# Nanobody side chains and the gamma subunit of a sulfite reductase

Our target was the gamma subunit of dissimilatory sulfite reductase from Thermoproteus.

Target sequence: MTSIKCPGEYRVGNATVSLDEWCFLRDPLSWNEEVAEWLAENLEGIRLTEAHWRVLRYLRSYWEKYGFCPPVKRLLMDLGVTFKDLYDLFPSGPADGACKIAGLPRPGGCV

Starting nanobody, numbered sequentially along the chain: QVQLVETGGGLVQPGGSLRLSCTASGYTISIGFMNWVRQAPGKGLEWLSGILSVLDRIYYVDSVKGRFTISRDNAKNTLYLQMNSLQPDDTAVYFCARGVFIDDKLVFDYWGQGTQVTVSS

Backbone model:
């Protein structure tokens, strides 16, 4: 079984998932829920629950409005969660976990 | 820019019921940690209940369990507190507030103006 290599391209359903050298999705507009599930399983080793989806939808909505993934402080304040809650959901944290699975550009200033 | 506005307070007899509403603007309550807090005359703030929407968790202080029910209507961006079996010691100003964690401590950074609830014969 081949491990995920970055950079690289993969077929996920009808989408082509193109990952950069940090395993971030190159094109946020190629993202869909099937791609999100694929990213979560293959890059983070997690299965997306309703709690995960609430975070991902918040992140995508924030990006649609402002053009980047939110700073971690804004994320925690808006959702009312702790750092522990966030790392329990996304073991690699807000940037390398949550923003990556949300198919968003690598954030400046996020953990 | 965040505003929280409570309504639904008033005078009620012991054993009665009231439903409080908190309508938000500038913030989507269905994504955050929304809470009800009260202050009785001459007393400090008492946290009552909260909804942590991301984790789908609801919390109550013991003194209101079974009598008070927190809920929300996402379409109206409105938080509710249904209060049943009211007693005179429930008399207070009731606030809705957004909860945030700073250094793992719960802090309330946005507050409504409050709504008065008076329970007396």
């Amino acid at each position: 079984m081949t491990s995920i290599k970055c950079p690289g391209e993969y077929r996920v359903g009808n989408a082509t998932v193109s990952l950069d050298e940090w395993c971030f999705l190159r094109d946020p507009l190629s993202w869909n829920e099937e791609v999100a599930e694929w990213l979560a399983e293959n890059l983070e080793g997690i299965r997306l629950t309703e709690a995960h989806w609430r975070v991902l939808r918040y992140l995508r909505s924030y990006w649609e409005k402002y053009g980047f993934c939110p700073p971690v402080k804004r994320l925690l304040m808006d959702l009312g969660v702790t750092f522990k809650d966030l790392y329990d959901l996304f073991p690699s944290g807000p940037a390398d976990g949550a923003c990556k699975i949300a198919g968003l550009p690598r954030p400046g200033g996020c953990v | 820019q965040v505003q929280l506005v409570e309504t639904g307070g008033g005078l009620v007899q012991p054993g009665g019921s009231l439903r409080l509403s908190c309508t938000a603007s500038g913030y989507t309550i269905s994504i955050g940690f929304m809470n009800w807090v009260r202050q009785a005359p001459g007393k400090g703030l008492e946290w009552l209940s909260g909804i942590l929407s991301v984790l789908d968790r609801i919390y109550y202080v013991d003194s209101v369990k079974g009598r008070f029910t927190i809920s929300r209507d996402n379409a109206k961006n409105t938080l509710y507190l249904q209060m049943n079996s009211l007693q005179p010691d429930d008399t207070a100003v009731y606030f809705c507030a957004r909860g945030v964690f700073i250094d793992d401590k719960l802090v309330f950074d946005y507050w409504g103006q409050g709504t008065q609830v008076t329970v007396s014969s």

Every structure and every change in binding described here was a computational prediction, and none was checked by experiment.

## 1. D109→L

We began in the binder's CDR3, where D109 only grazed target M77, and the swap put a leucine in its place. This mutant scored below the starting design, which remained the running best.

The leucine made no more of M77 than the aspartate had. Elsewhere, binder R98 gained a hydrogen bond to the backbone of M77, while binder Y27 lost its bond to the backbone of target D78. That may have been a poor trade.

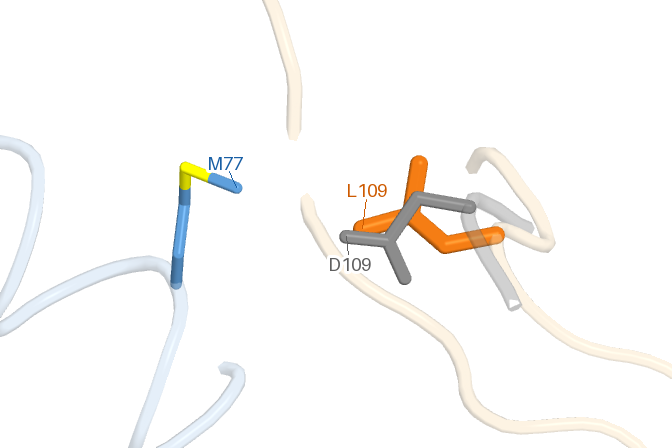
The D109→L swap beside target M77, with the old side chain in gray, the new one in orange and the target residue in blue. The close-ups each come from a single predicted structure, whose polar contacts are dashed; the text goes by what most predictions agree on, which may be fewer bonds.

## 2. R98→I

Also in CDR3, binder R98 formed a salt bridge with D78, on a helix of the target. With isoleucine there, the nanobody was predicted to bind far worse.

No reliable bound arrangement emerged, so we had no new contacts to inspect. The likely cost was the salt bridge, since a short hydrocarbon side chain cannot pair with a carboxylate.

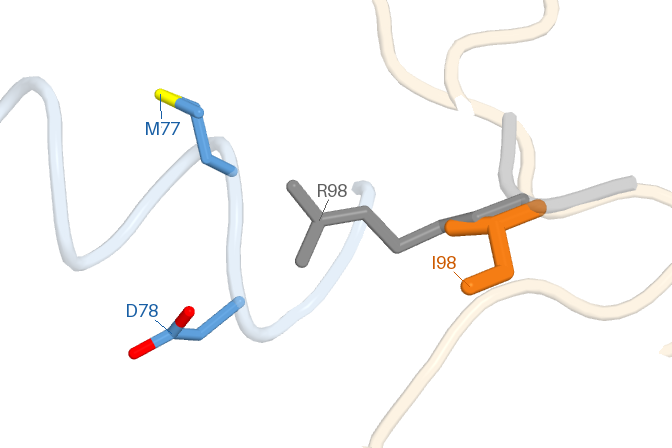
The R98→I swap with target M77 and D78.

## 3. F33→L

Over in CDR1, the ring of binder F33 rested against G80, in a target loop. What happened when it became leucine? The swap was predicted to be severely damaging.

The mutant could not be placed on the target with any certainty. Glycine leaves its backbone exposed, and a broad ring may have covered that surface in a way that a branched chain could not.

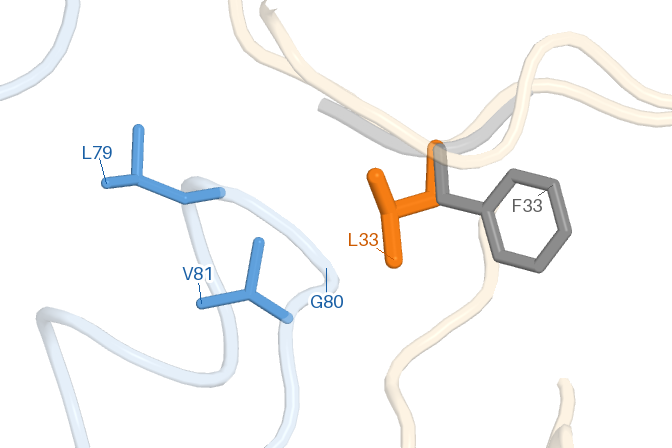
The F33→L mutant laid onto the earlier design's pose, with target L79, G80 and V81.

## 4. V100→F

Back in CDR3, binder V100 lay against target M77, and this swap enlarged it to phenylalanine. The modelled interaction got stronger, and the mutant became the running best, carrying F100 forward.

The partner was still M77. Methionine's flexible, sulfur-containing side chain often sits well against an aromatic ring, so the gain probably came from making more of an existing contact.

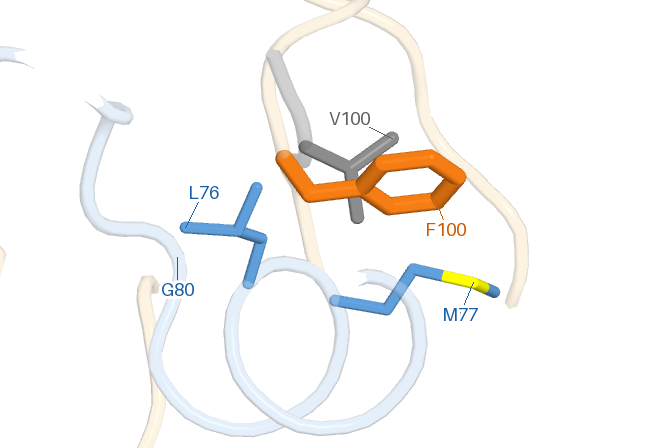
The V100→F swap with target L76, M77 and G80.

## 5. V54→D

Binder V54, in CDR2, did two jobs. Its backbone hydrogen-bonded to target R54, and it nestled against target L79 and V81. The aspartate mutant scored far below the running best.

There was no convincing model of the complex. An acid might have seemed a natural neighbor for arginine, but that bond belonged to the binder's backbone. The new charge probably faced hydrophobic residues, where shedding water would be costly.

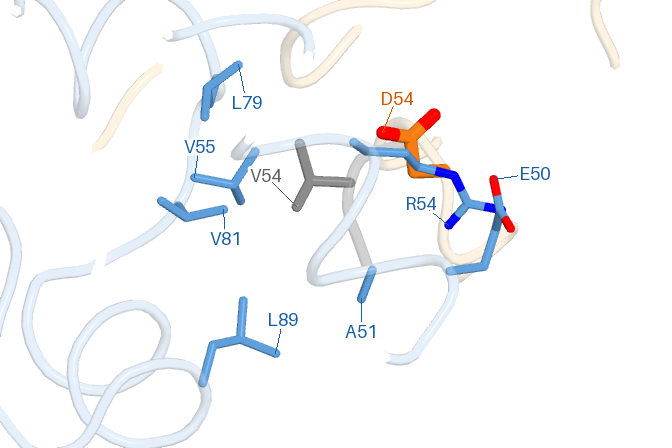
The V54→D mutant superimposed on the earlier pose, among target residues including A51, R54, L79 and V81.

## 6. S53→V

Next door in CDR2, binder S53 also used its backbone to hydrogen-bond to target R54. Replacing it with valine weakened the modelled interaction.

The backbone bond survived, so the contacts did not explain the loss. Perhaps a small, polar side chain suited the shape or exposure of this loop better than a branched, greasy one.

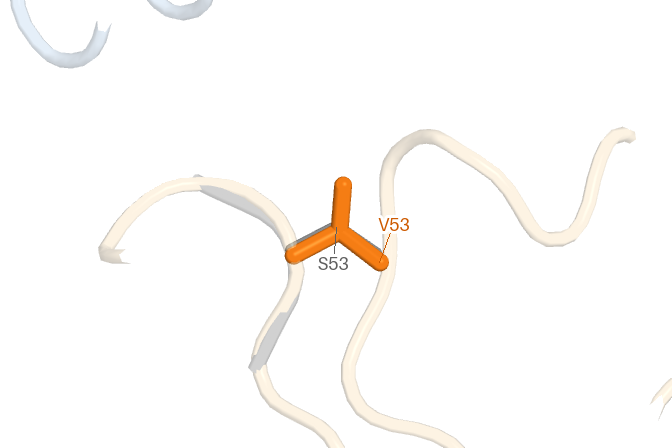
The S53→V swap, with no target residue near enough to be drawn.

## 7. V54→W

Here binder V54, with its backbone bond to target R54 and its contacts with target L79 and V81, became tryptophan. This mutant was predicted to bind far worse than the running best.

Its position on the target was left uncertain. Taken with the aspartate result, that suggested a site selective for size as well as chemistry, with room for a compact hydrophobic group but not a double ring.

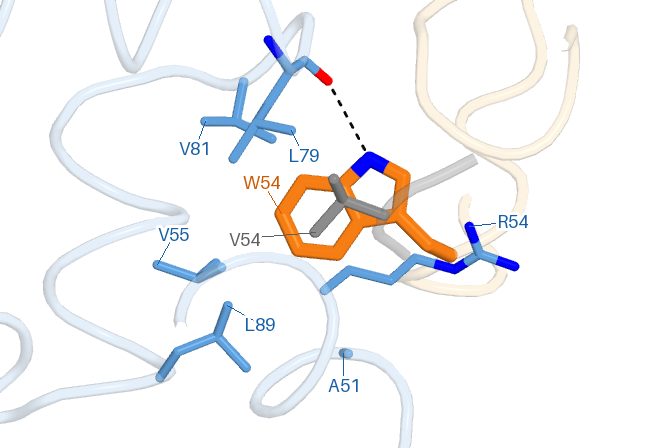
The V54→W swap with target A51, R54, V55, L79, V81 and L89.

## 8. D56→E

In the running best, D56 of the binder's CDR2 formed a salt bridge with target R54. Glutamate lengthened the side chain by one carbon. The swap was predicted to be tolerated, scoring about the same, and D56 stayed.

The glutamate kept the bridge and also leaned on R54, while binder I31 picked up contact with target L79. Either acid apparently served, and the added contacts brought no clear benefit.

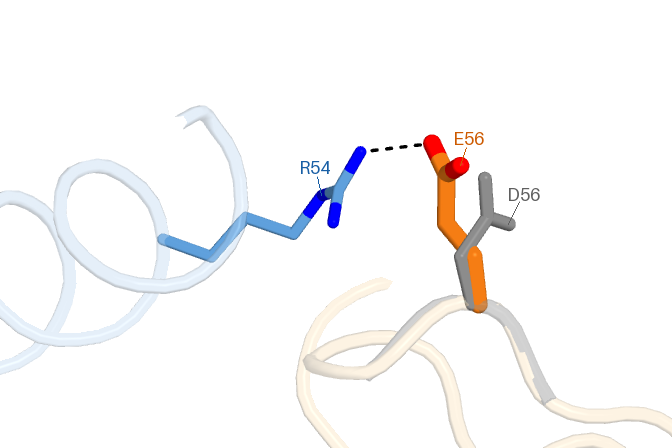
The D56→E swap beside target R54.

## 9. I31→E

In CDR1, binder I31 sat against Y58, on a target helix. With glutamate in that position, the mutant scored below the running best.

The new side chain merely brushed target Y58, D78 and L79. A useful hydrophobic contact had probably been given up, and bringing a negative charge near D78 may have added to the cost.

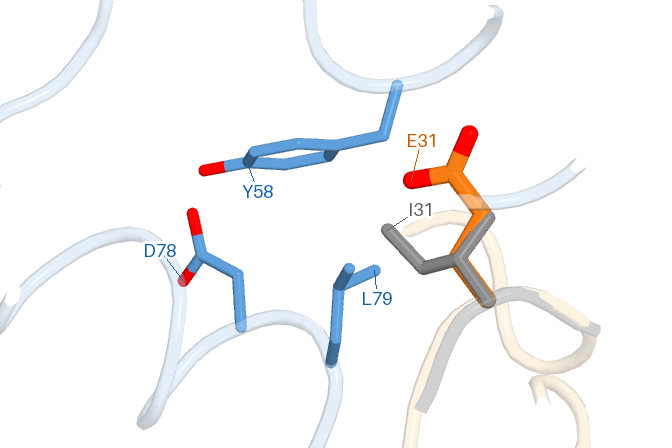
The I31→E swap with target Y58, D78 and L79.

## 10. L52→V

Binder L52, in CDR2, reached across to target G80, and this swap shortened it to valine. The modelled interaction got weaker.

Valine only skimmed target L79, G80 and V81. Its neighbors adjusted too: binder V54 traded contact with target V81 for target R54, binder L55 picked up V81, and binder R57 formed a salt bridge with target D85. Those gains apparently could not make up for leucine's reach.

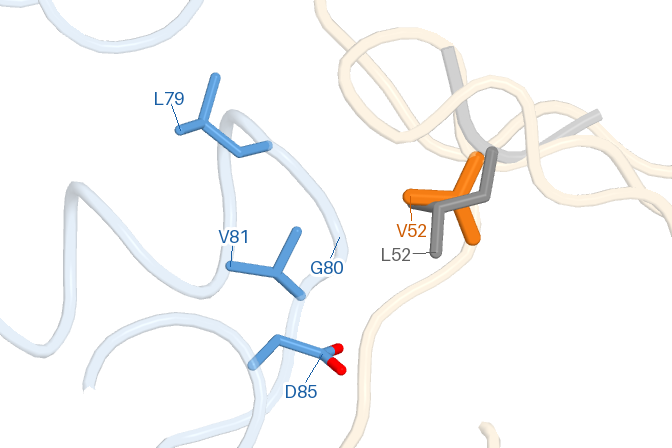
The L52→V swap with target L79, G80, V81 and D85.

## 11. L55→A

Further along CDR2, binder L55 lay against D85, a helical residue of the target. Trimming it to alanine was predicted to be highly damaging.

The prediction settled on no dependable binding geometry. Alanine offers just a methyl group, so the simplest reading was that this position needed enough bulk to meet the target's surface.

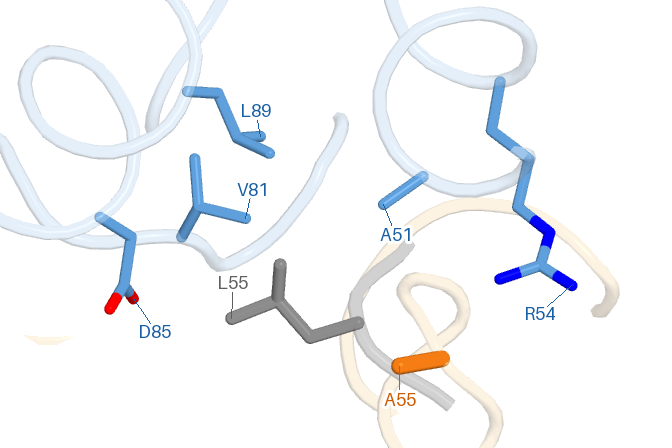
The L55→A mutant overlaid on the earlier pose, with target A51, R54, V81, D85 and L89.

## 12. L55→R

The same binder leucine, resting on target D85, now became a positively charged arginine. This mutant scored far below the running best.

We might have imagined a salt bridge to D85, but no trustworthy complex appeared to support one. The surroundings also included the target's nonpolar A51, V81 and L89 and its positive R54, a setting that probably suited a hydrophobic group better.

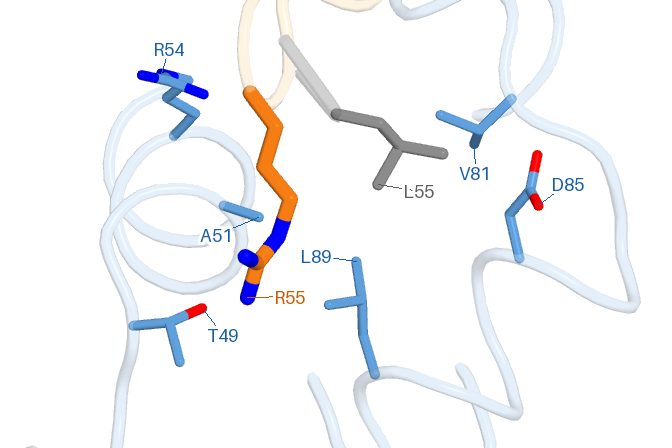
The L55→R mutant laid onto the earlier pose, among target residues including A51, R54, D85 and L89.

## 13. G32→S

Binder G32, in CDR1, made only glancing contact with target D78 and L79. Serine gave it a small polar side chain. Predicted binding was essentially unchanged, and the running best kept its glycine.

The serine hydrogen-bonded to the backbone of D78, and binder I31 gained contact with L79. A new hydrogen bond has to pay for the bonds to water it replaces, and this one may simply have broken even.

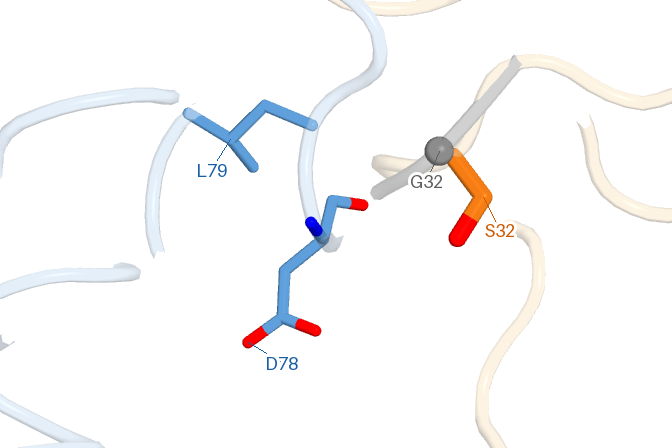
The G32→S swap with target D78 and L79.

## 14. D56→P

We returned to binder D56 and its salt bridge with target R54, this time with a swap to proline. The modelled interaction became much weaker.

No well-defined complex was obtained. Glutamate had preserved the charge, whereas proline removed it, took away a backbone NH and restricted the loop's shape. Any of these could have contributed, and this mutant could not separate them.

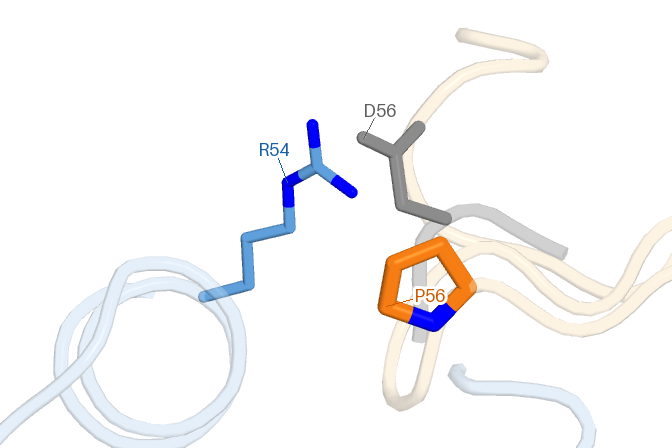
The D56→P swap beside target R54.

## 15. F100→N

Binder F100, the CDR3 ring lying on target M77, was swapped for asparagine. The resulting nanobody was predicted to bind worse than the running best.

Asparagine made only faint contact with target L76, M77 and G80, although binder I31 gained contact with target L79. Phenylalanine had now outscored both a small hydrophobic residue and a polar one, which pointed to the value of a broad nonpolar face against the methionine.

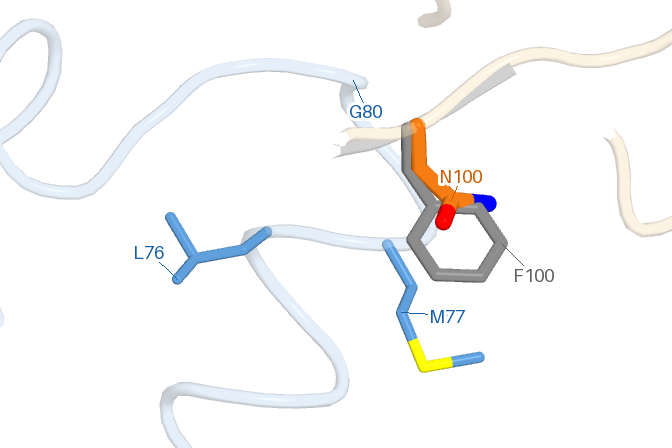
The F100→N swap with target L76, M77 and G80.

## 16. F33→V

In the running best, F33 of the binder's CDR1 was only lightly in touch with target L79 and G80. Its valine mutant scored far lower.

As with leucine, no credible binding mode emerged. Such light contacts did not account for so large a loss. Both replacements removed the ring, which may have supported the binder's own loops in addition to any role it had at G80.

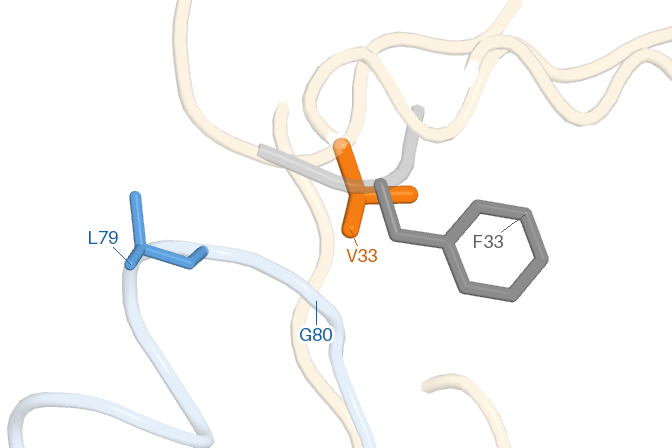
The F33→V swap with target L79 and G80.

## 17. L55→F

Binder L55, still lying against target D85, now became phenylalanine. This swap was predicted to be advantageous, and F55 joined F100 in a new running best.

The ring kept the contact with D85 and extended to target A51 and L89. Binder V54 also reached A51, and binder I31 reached target L79. One interpretation covered all the swaps here: the site favored nonpolar bulk, which phenylalanine supplied, alanine lacked and arginine burdened with a charge.

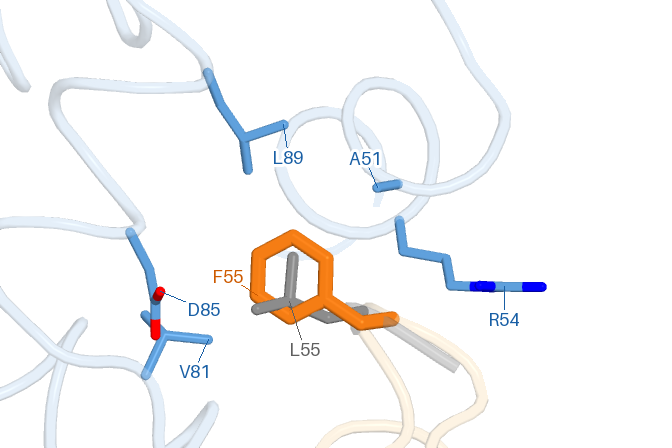
The L55→F swap with target A51, R54, V81, D85 and L89.

## 18. G32→R

In CDR1, binder G32 still sat at the fringe of target D78 and L79. With arginine in its place, the modelled interaction got far weaker.

The arginine hardly engaged either residue and formed no salt bridge with D78. Meanwhile, binder Y27 lost its hydrogen bond to the D78 backbone. Since serine had been tolerated, the likely problem was a large side chain disturbing how CDR1 sat.

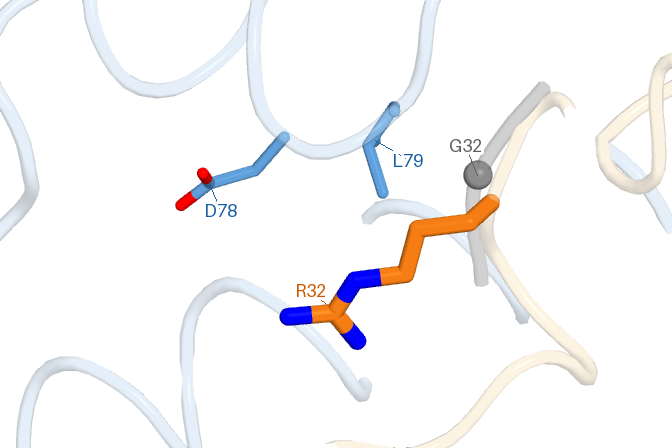
The G32→R swap with target D78 and L79.

## 19. R98→Q

In the running best, binder R98 formed its salt bridge with target D78 but also lay near the like charge of target R74. Glutamine offered a polar, neutral alternative. The mutant was predicted to bind much worse and was not kept.

It had no reliable placement on the target. Hydrophobic and polar replacements had now both fared badly, suggesting that attraction to D78 outweighed any repulsion from R74.

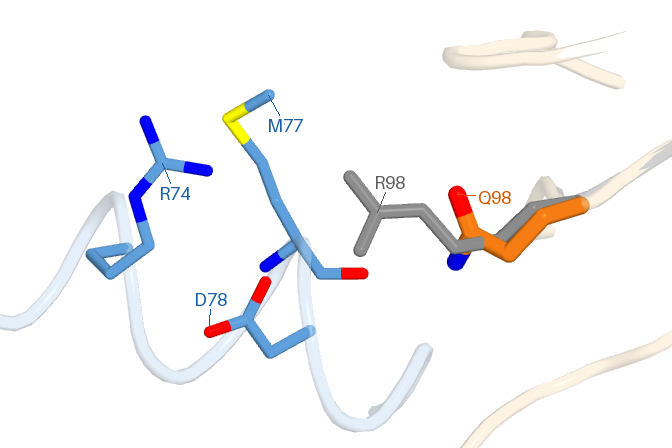
The R98→Q mutant superimposed on the earlier pose, with target R74, M77 and D78.

## What the predictions favored

The best design overall was V100→F + L55→F. It scored far above the starting nanobody, and its interface was predicted with confidence.

Final sequence: QVQLVETGGGLVQPGGSLRLSCTASGYTISIGFMNWVRQAPGKGLEWLSGILSVFDRIYYVDSVKGRFTISRDNAKNTLYLQMNSLQPDDTAVYFCARGFFIDDKLVFDYWGQGTQVTVSS

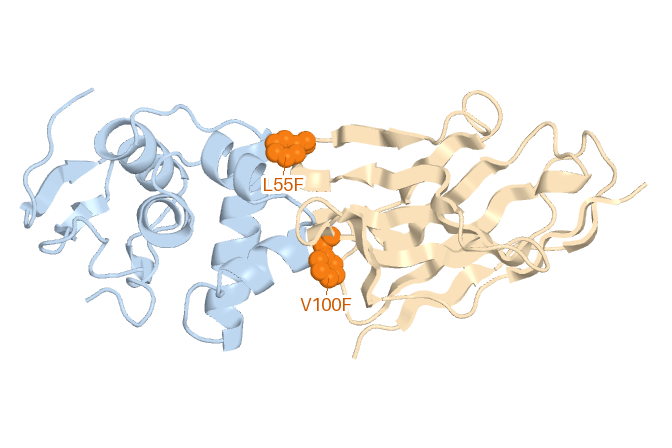
The whole final complex, with the target in pale blue, the binder in pale orange and the side chains changed by V100→F + L55→F as orange spheres.

So what did this target want from a binder? The predictions favored aromatic rings at binder position 100, against target M77, and at binder position 55, against target A51, D85 and L89. They favored a compact hydrophobic residue at binder position 54, meeting target A51, L79 and V81. They also favored keeping binder I31 against target Y58 and L79, along with the length of binder L52 and the ring of binder F33.

Among the polar contacts, the clearest preference was for binder R98 paired with target D78. Target R54 took hydrogen bonds with the backbone of binder S53 and V54, and either acid served nearby at binder position 56. Binder Y27 bonded to the D78 backbone and binder F101 rested on target T82, though neither was itself swapped.

The predictions argued against charges at binder positions 31, 54 and 55, against oversized residues at 32 and 54, and against shrinking 33, 52, 55 or 100. They also disfavored valine at 53, proline at 56, leucine at 109 and the loss of arginine at 98. What they favored overall was keeping the polar anchors and enlarging existing nonpolar contacts only where the target appeared to have room.